# Shaping a minibinder against a bacterial DUF3145 protein

Our target was a bacterial DUF3145 domain-containing protein: MATCGVLYIHSATPAVVPHVEWATAGVIGMSVHFDWQGQPAAPGHLRAEVAWSGPAGTAGRLASTLRGWPIRFEVTEDPSPGADGERYAFTPSLGLYHALTSANGDLVVPENRLRMLLATGGDISAALDLLLGGPWDAELEAFRHAGEGAPVRWLHRVG

We began with this 64-residue minibinder: DTRELYDIIKKYFSDQGAEVSLTREGDTVTINVRQRRRRFSARRWRNRRFRGSPYPRILFRLRR

Predicted complex (target, then binder):
């Protein structure tokens, strides 16, 4: 089934860029144009956002291939008939995060994942935070905001 | 069983100021959690550049 999504490269060094491009093209099955820009949150690193289309499961294949490099990325996949949407996030320090998503982008937790969390015991608050991607969101928030026009617009409007 | 899961989720998220509710459709029960808005850049919301927004609802999808 066909679907689409977005690949967000939050940080990659120039040396890694060709590898990211080749890995992405290998999964998508065609060359993908990345409009690389500087990442203010990590000087010397580049960022890019690329829309993709392909069969359901493409986000997982992108994540599996790209996690081999020391980059920060996120990949979304829209729902399609018979498949939930998906979200992946990766940082070198935290590793790979995966979650299901609804058509509106809400985070979806299946019953079995919730029951496994409760059956493990221990600190439920910490386990829920991890299940919901809290540590990845905390690390990636600055990268997600970098390159947005809001901070510059505020400064220039006042000045 | 569903009630137990709901109570756990409601306690955890209500302590963080989130709104928690139930939705029932056929044999599916969903625990809906709407998290508080983050206090960062308002322009981020208007640009809609983040699918799977950092402020989405969380849906615990239960079957029964």
């Amino acid at each position: 089934m066909a679907t689409c999504g977005v690949l967000y490269i939050h940080s990659a060094t120039p040396a890694v860029v060709p590898h990211v491009e080749w890995a992405t093209a290998g999964v998508i099955g065609m060359s993908v144009h990345f409009d690389w820009q500087g990442q203010p949150a990590a000087p010397g690193h580049l960022r890019a956002e690329v829309a993709w289309s392909g069969p359901a499961g493409t986000a997982g294949r992108l994540a599996s291939t790209l996690r081999g490099w020391p980059i920060r990325f996120e990949v979304t996949e829209d729902p399609s008939p018979g498949a939930d949407g998906e979200r992946y996030a990766f940082t070198p320090s935290l590793g790979l995060y995966h979650a299901l998503t609804s058509a509106n982008g809400d985070l979806v937790v299946p019953e079995n994942r919730l029951r496994m969390l409760l059956a493990t015991g221990g600190d439920i608050s910490a386990a829920l935070d991890l299940l919901l991607g809290g540590p990845w969101d905390a690390e990636l928030e600055a990268f997600r905001h970098a390159g947005e026009g809001a901070p510059v617009r505020w400064l220039h409007r006042v000045g | 069983d569903t009630r137990e899961l709901y109570d756990i989720i409601k306690k955890y998220f209500s302590d963080q100021g989130a709104e928690v509710s139930l939705t029932r459709e056929g044999d599916t029960v969903t625990i809906n959690v709407r998290q508080r808005r983050r206090r960062f850049s308002a322009r981020r919301w208007r640009n809609r550049r983040f699918r799977g927004s950092p402020y989405p609802r969380i849906l615990f999808r239960l079957r029964r």

Let's look at the site. The binder's third strand paired, backbone to backbone, with target L107, V109 and E111, while its first helix covered the target's hydrophobic L114, L118, L128 and L132.

All the structures and effects I'll describe were computed rather than measured, and real binding may differ. Each variant was built on the best design so far, the reference, and its mutations were kept only if it did better.

## R43K, R61D and R63M

Binder R43 grazed target G149 and A150, R61 joined the strand pairing and formed a salt bridge with target D84, and R63's backbone bonded to target E111. With all three mutated, the binder was predicted to fall far short of the reference.

No reliable pose emerged. Aspartate at 61 might have repelled target D84, though that mutation wasn't isolated.

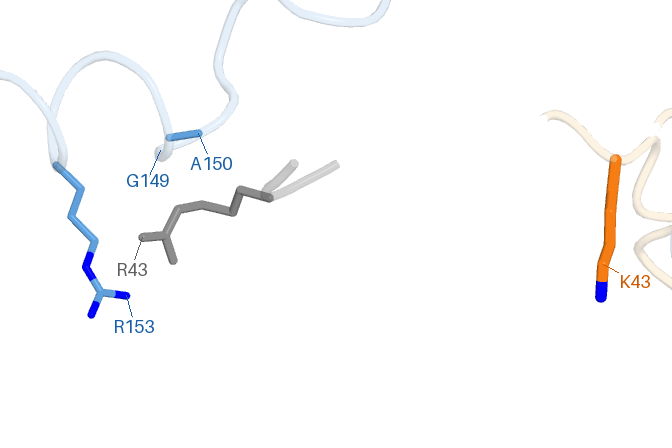
R43K overlaid on the earlier pose, with the old side chain gray, the new one orange, and target G149, A150 and R153 blue. Here and below, any dashes link polar atoms that lie close in one sampled model; only those that persist from model to model count as bonds in the text.

## R57H and I58V

Binder R57 lay against target D106, and I58 against target L107 and L132. If you made these mutations, predicted binding went down.

The pose shifted, H57 lost the hydrogen bond to target D106, and V58 reached only target L132. Either smaller side chain may have supported the strand less well.

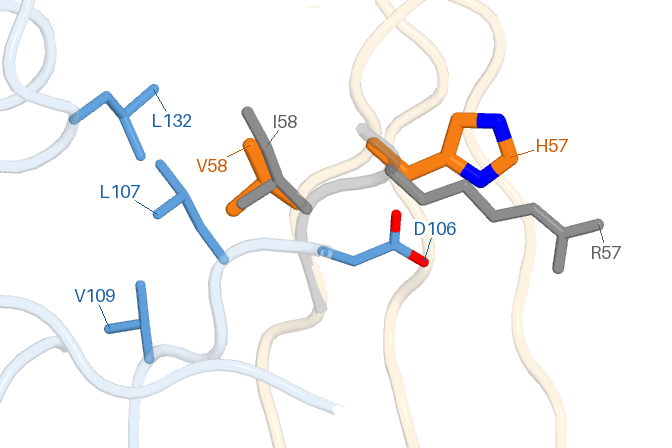
R57H and I58V beside target D106, L107 and L132.

## S41D and L59F

Binder S41 brushed target H145, while L59 rested on target D106 and V108. With these mutations introduced, binding was expected to stay about the same.

D41 had no lasting partner. Despite a shifted pose, F59 preserved leucine's contacts, suggesting room for a larger hydrophobic group.

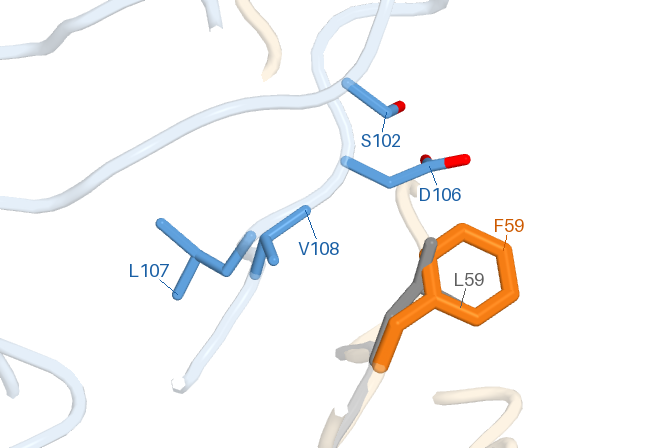
L59F beside target D106 and V108.

## L5V and I58K

Binder L5 touched target L114 and L118; I58 touched target L107 and L132. This variant badly underperformed the reference in the prediction.

It couldn't be placed with confidence. Lysine plausibly brought charge among the target's leucines, while valine offered less hydrophobic surface.

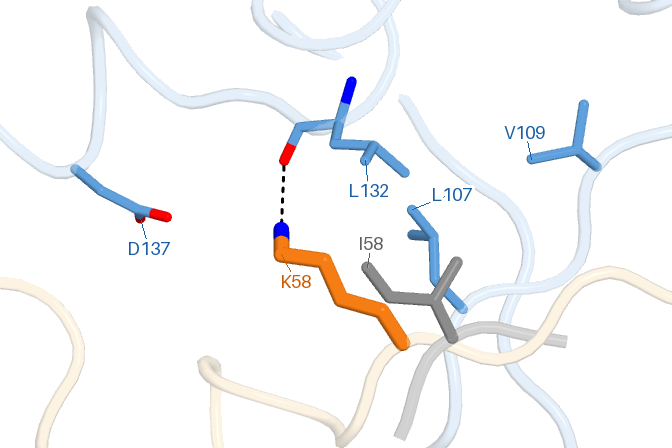
I58K with target L107, V109 and L132.

## L5Y and A42G

Binder L5 sat on target L114 and L118, whereas A42, in the second helix, had no regular partner. If you made this pair, predicted binding went up, and we had a new reference.

In a shifted pose, Y5 also reached target E111, and binder W45 met target R87. The larger ring probably covered the target helix better, though glycine may have contributed.

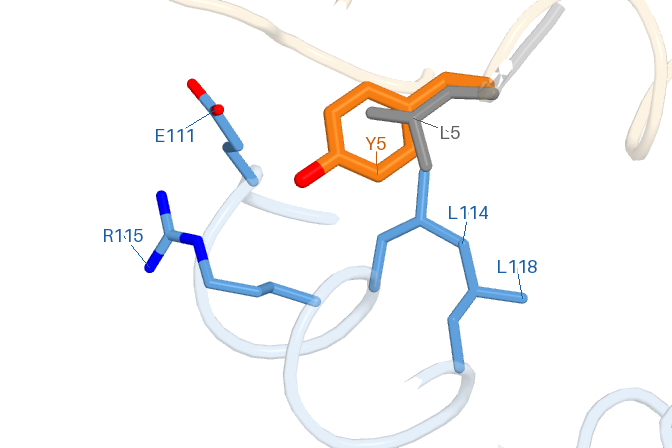
L5Y among target E111, L114, R115 and L118.

## R43Q and R46L

Binder R43 paired with target E148. R46 paired with target E49 and touched target R144 and W154, but lay near the target's positive R47. Once both were replaced, binding was expected to improve, so both mutations were carried forward.

The binder repositioned. Q43 bonded to the target's G105 backbone and touched its L107, while L46 settled on target Y8, T76 and R87. Trading charge repulsion for hydrophobic packing may have helped.

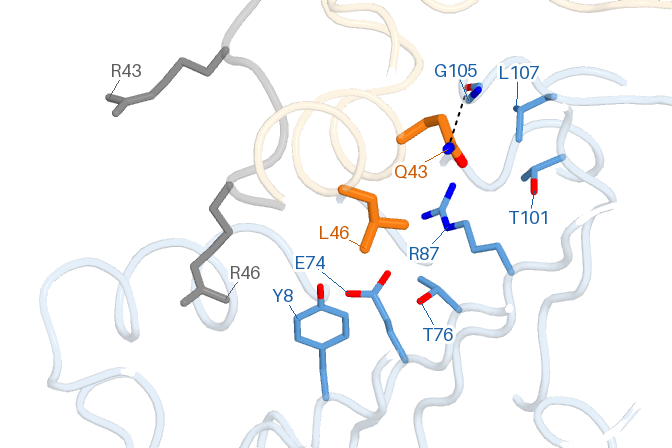
R46L and R43Q near target Y8, T76, R87 and G105, with the old binder overlaid on the new pose.

## Y12F and R57Y

Binder Y12 now hydrogen-bonded to target S125, and R57 formed a salt bridge with target D106. Assessed together, these mutations left predicted binding below the reference.

Both rings maintained the packing, but that hydrogen bond and salt bridge disappeared. This variant alone couldn't tell us which mattered.

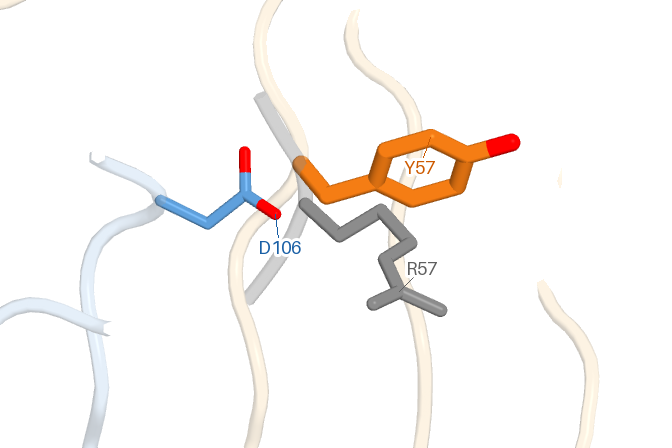
R57Y beside target D106.

## Q16K and R57Y

Here the same mutation of binder R57, the partner of target D106, came with one at Q16, which lacked a stable contact. If you made both, modelled binding dropped.

K16 only skimmed target S125, and Y57 again lacked the salt bridge, making that shared loss the likelier cause.

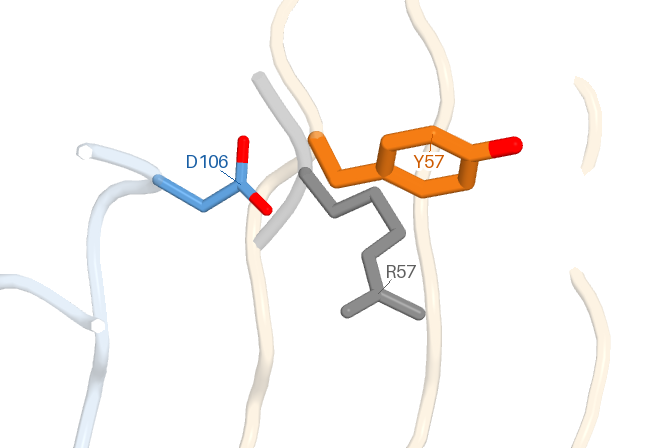
R57Y and target D106.

## I8T and R48K

Binder I8 leaned on target L118, and R48 scarcely reached target H145. With these substitutions, binding was predicted to hold about level, and the reference stood.

T8 still touched target L118, while K48 had no consistent contact. Apparently neither original side chain was essential.

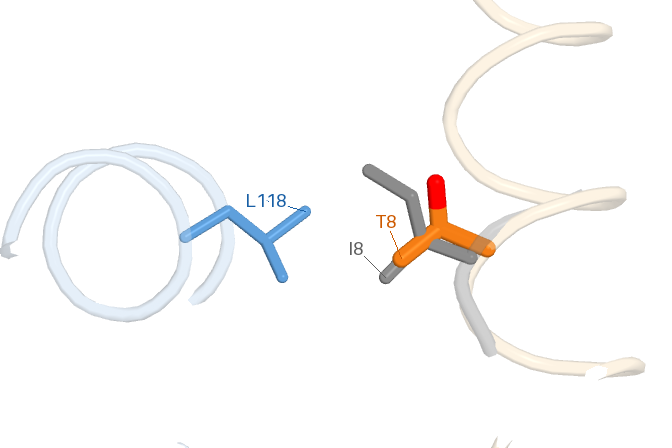
I8T beside target L118.

## Y12F, R49K and R57Y

Binder Y12 bonded to target S125, while R49 and R57 formed salt bridges with target E49 and D106. The triple mutant was predicted to trail the reference by a wide margin.

Those interactions vanished, K49 merely grazed target Y8, and binder L46 left target Y8 and T76. Loosening helix and strand together may explain the size of the drop.

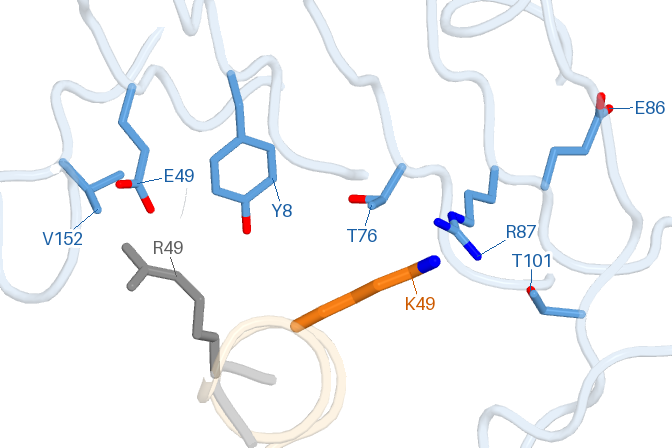
R49K near target Y8, E49 and T76.

## Y5F and L59A

Binder Y5 covered target E111, L114 and L118, and L59 covered target D106 and V108. If you trimmed both, predicted binding fell sharply.

There was no trustworthy pose. Alanine probably left the strand too little packing, although the missing tyrosine hydroxyl could also have mattered.

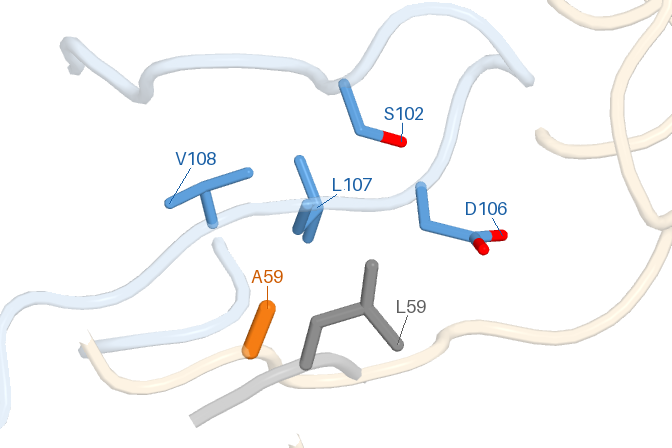
L59A with target D106 and V108.

## I9V and W45D

Binder I9 hardly met target L114, but W45 lay across target Y8, H10 and R144 and bonded to target E148. With these mutations in place, binding was expected to weaken.

The pose moved, V9 stayed marginal, and D45 only brushed target Y8. A small carboxylate presumably couldn't replace the broad aromatic surface.

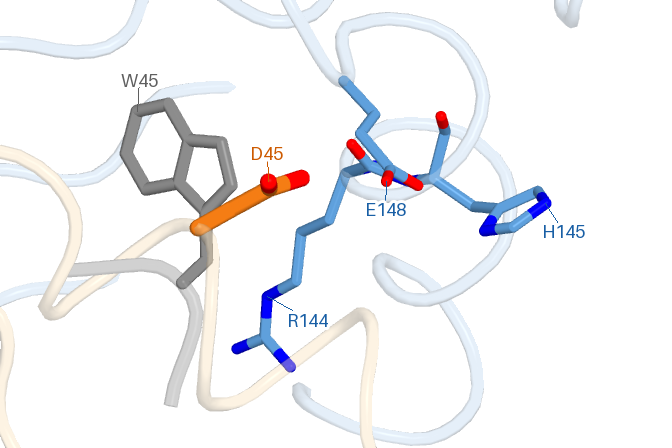
W45D near target R144, H145 and E148, with the old binder overlaid on the new pose.

## Y12F, R24E and F50R

Binder Y12 bonded to target S125, R24 had no persistent contact, and F50 touched target V6. This combination was predicted to outperform the reference, and replaced it.

R50 lay on target T76 and formed a salt bridge with target D78. F12 lost its hydrogen bond but added target I124, and E24 stayed unengaged. The new charge pair was a plausible contributor, and tyrosine's hydroxyl looked dispensable.

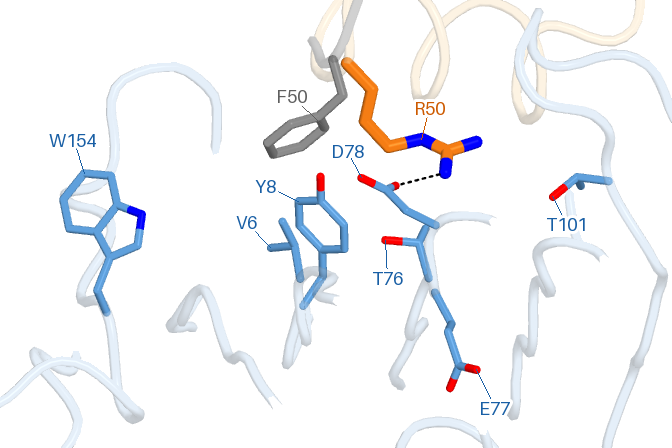
F50R near target V6, T76 and D78.

## N47M and R50A

Binder N47 bonded to the target's G105 backbone, and R50 engaged target T76 and D78. If you replaced both, computed binding declined.

M47 touched target G105 without bonding, and A50 lost hold altogether. Either missing polar interaction could have been responsible.

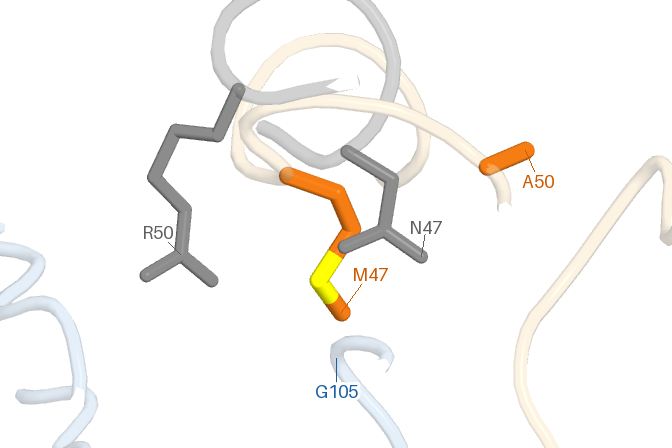
R50A and N47M with target G105, the old binder overlaid on the new pose.

## L46K and N47Q

Binder L46 nestled against target Y8, T76 and R87, while N47 bonded to target G105. When these mutations went in, binding was expected to weaken greatly.

The pose shifted, and neither new residue held a contact. Lysine likely suited the patch beside the target's positive R87 poorly, and glutamine may have been too long.

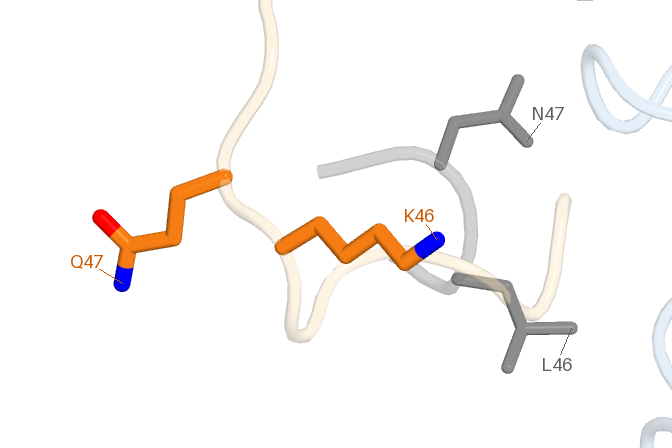
L46K and N47Q, with the old binder overlaid on the new pose and no target residue near enough to draw.

## Q43I and W45Y

Binder Q43 hydrogen-bonded to target R87 and G105, and W45 covered target Y8, H10 and R144. On assessment, this variant's predicted binding fell below the reference.

I43 retained only packing against target L107. Y45 gained a bond to target E49 but lost target H10. That bond apparently couldn't offset the losses.

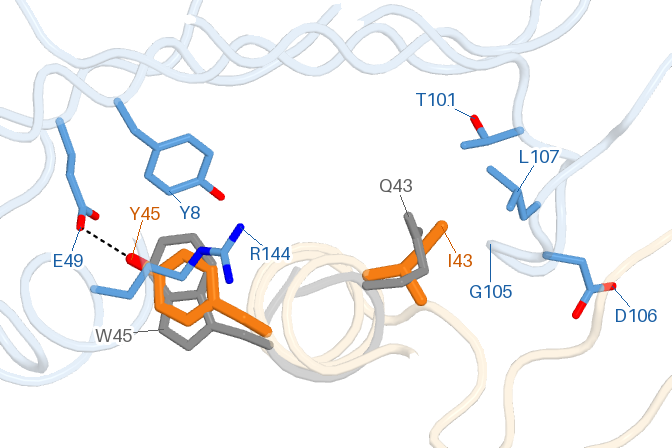
W45Y and Q43I among target Y8, E49, L107 and R144.

## Q43R and I58A

Binder Q43 linked target R87 and G105, and I58 rested on target L132. If you made these mutations, predicted binding plunged.

No dependable pose was found. Arginine might have repelled target R87, and alanine might have left a hydrophobic gap.

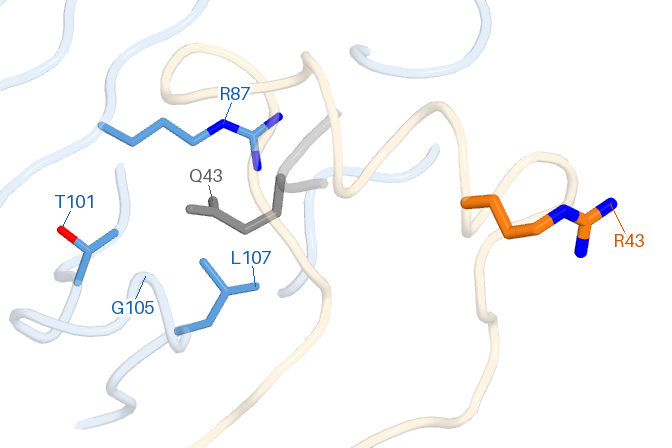
Q43R overlaid on the earlier pose, near target R87, G105 and L107.

## R38A, L46Q and R57Q

Binder R38 had no settled partner, L46 sat on target Y8, T76 and R87, and R57 paired with target D106. With all three changed, binding was expected to be much weaker.

A38 remained free. In a shifted pose, Q46 bonded to target E74 and R87 but left target Y8 and T76, and Q57 lost the salt bridge. The new hydrogen bonds seemed poor compensation.

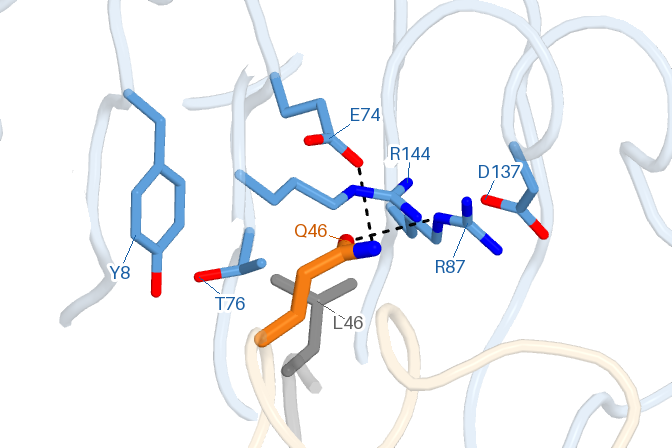
L46Q near target Y8, E74, T76 and R87.

## What this target wanted

The best design carried L5Y, Y12F, R24E, A42G, R43Q, R46L and F50R: DTREYYDIIKKFFSDQGAEVSLTEEGDTVTINVRQRRRRFSGQRWLNRRRRGSPYPRILFRLRR

It was predicted to bind far better than the start, with a confidently modelled interface.

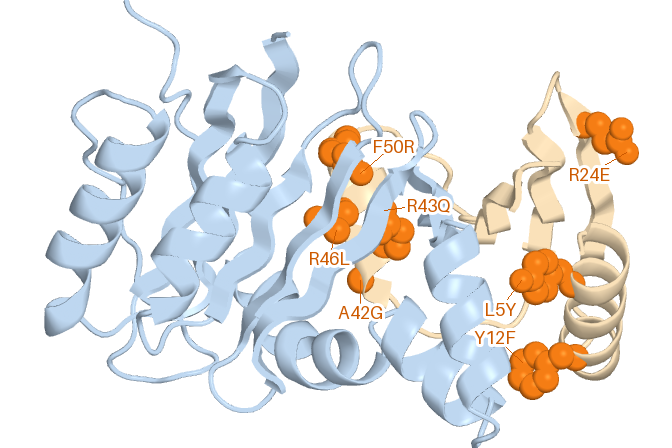
The final complex, with the target pale blue, the binder pale orange and side chains changed from the start as orange spheres.

So what should you take away? Mutations came in groups, so individual roles remained inferences, but the predictions favored a strand paired with target L107 to E111. It carried hydrophobic bulk at binder 58 to 60, flanked by R57 and R61 facing target D106 and D84. In the first helix, they favored aromatics at binder 5 and 12, over target L114, L118 and L128.

In the second helix, they favored binder W45 and L46 around target Y8, the amides Q43 and N47 bonding to the target's G105 backbone, and arginines at 49 and 50 opposite target E49 and D78.

And they argued against charge at binder 45, 46 or 58, against shrinking 58 or 59, and against giving up the arginines that met target E49, D78, D84 and D106.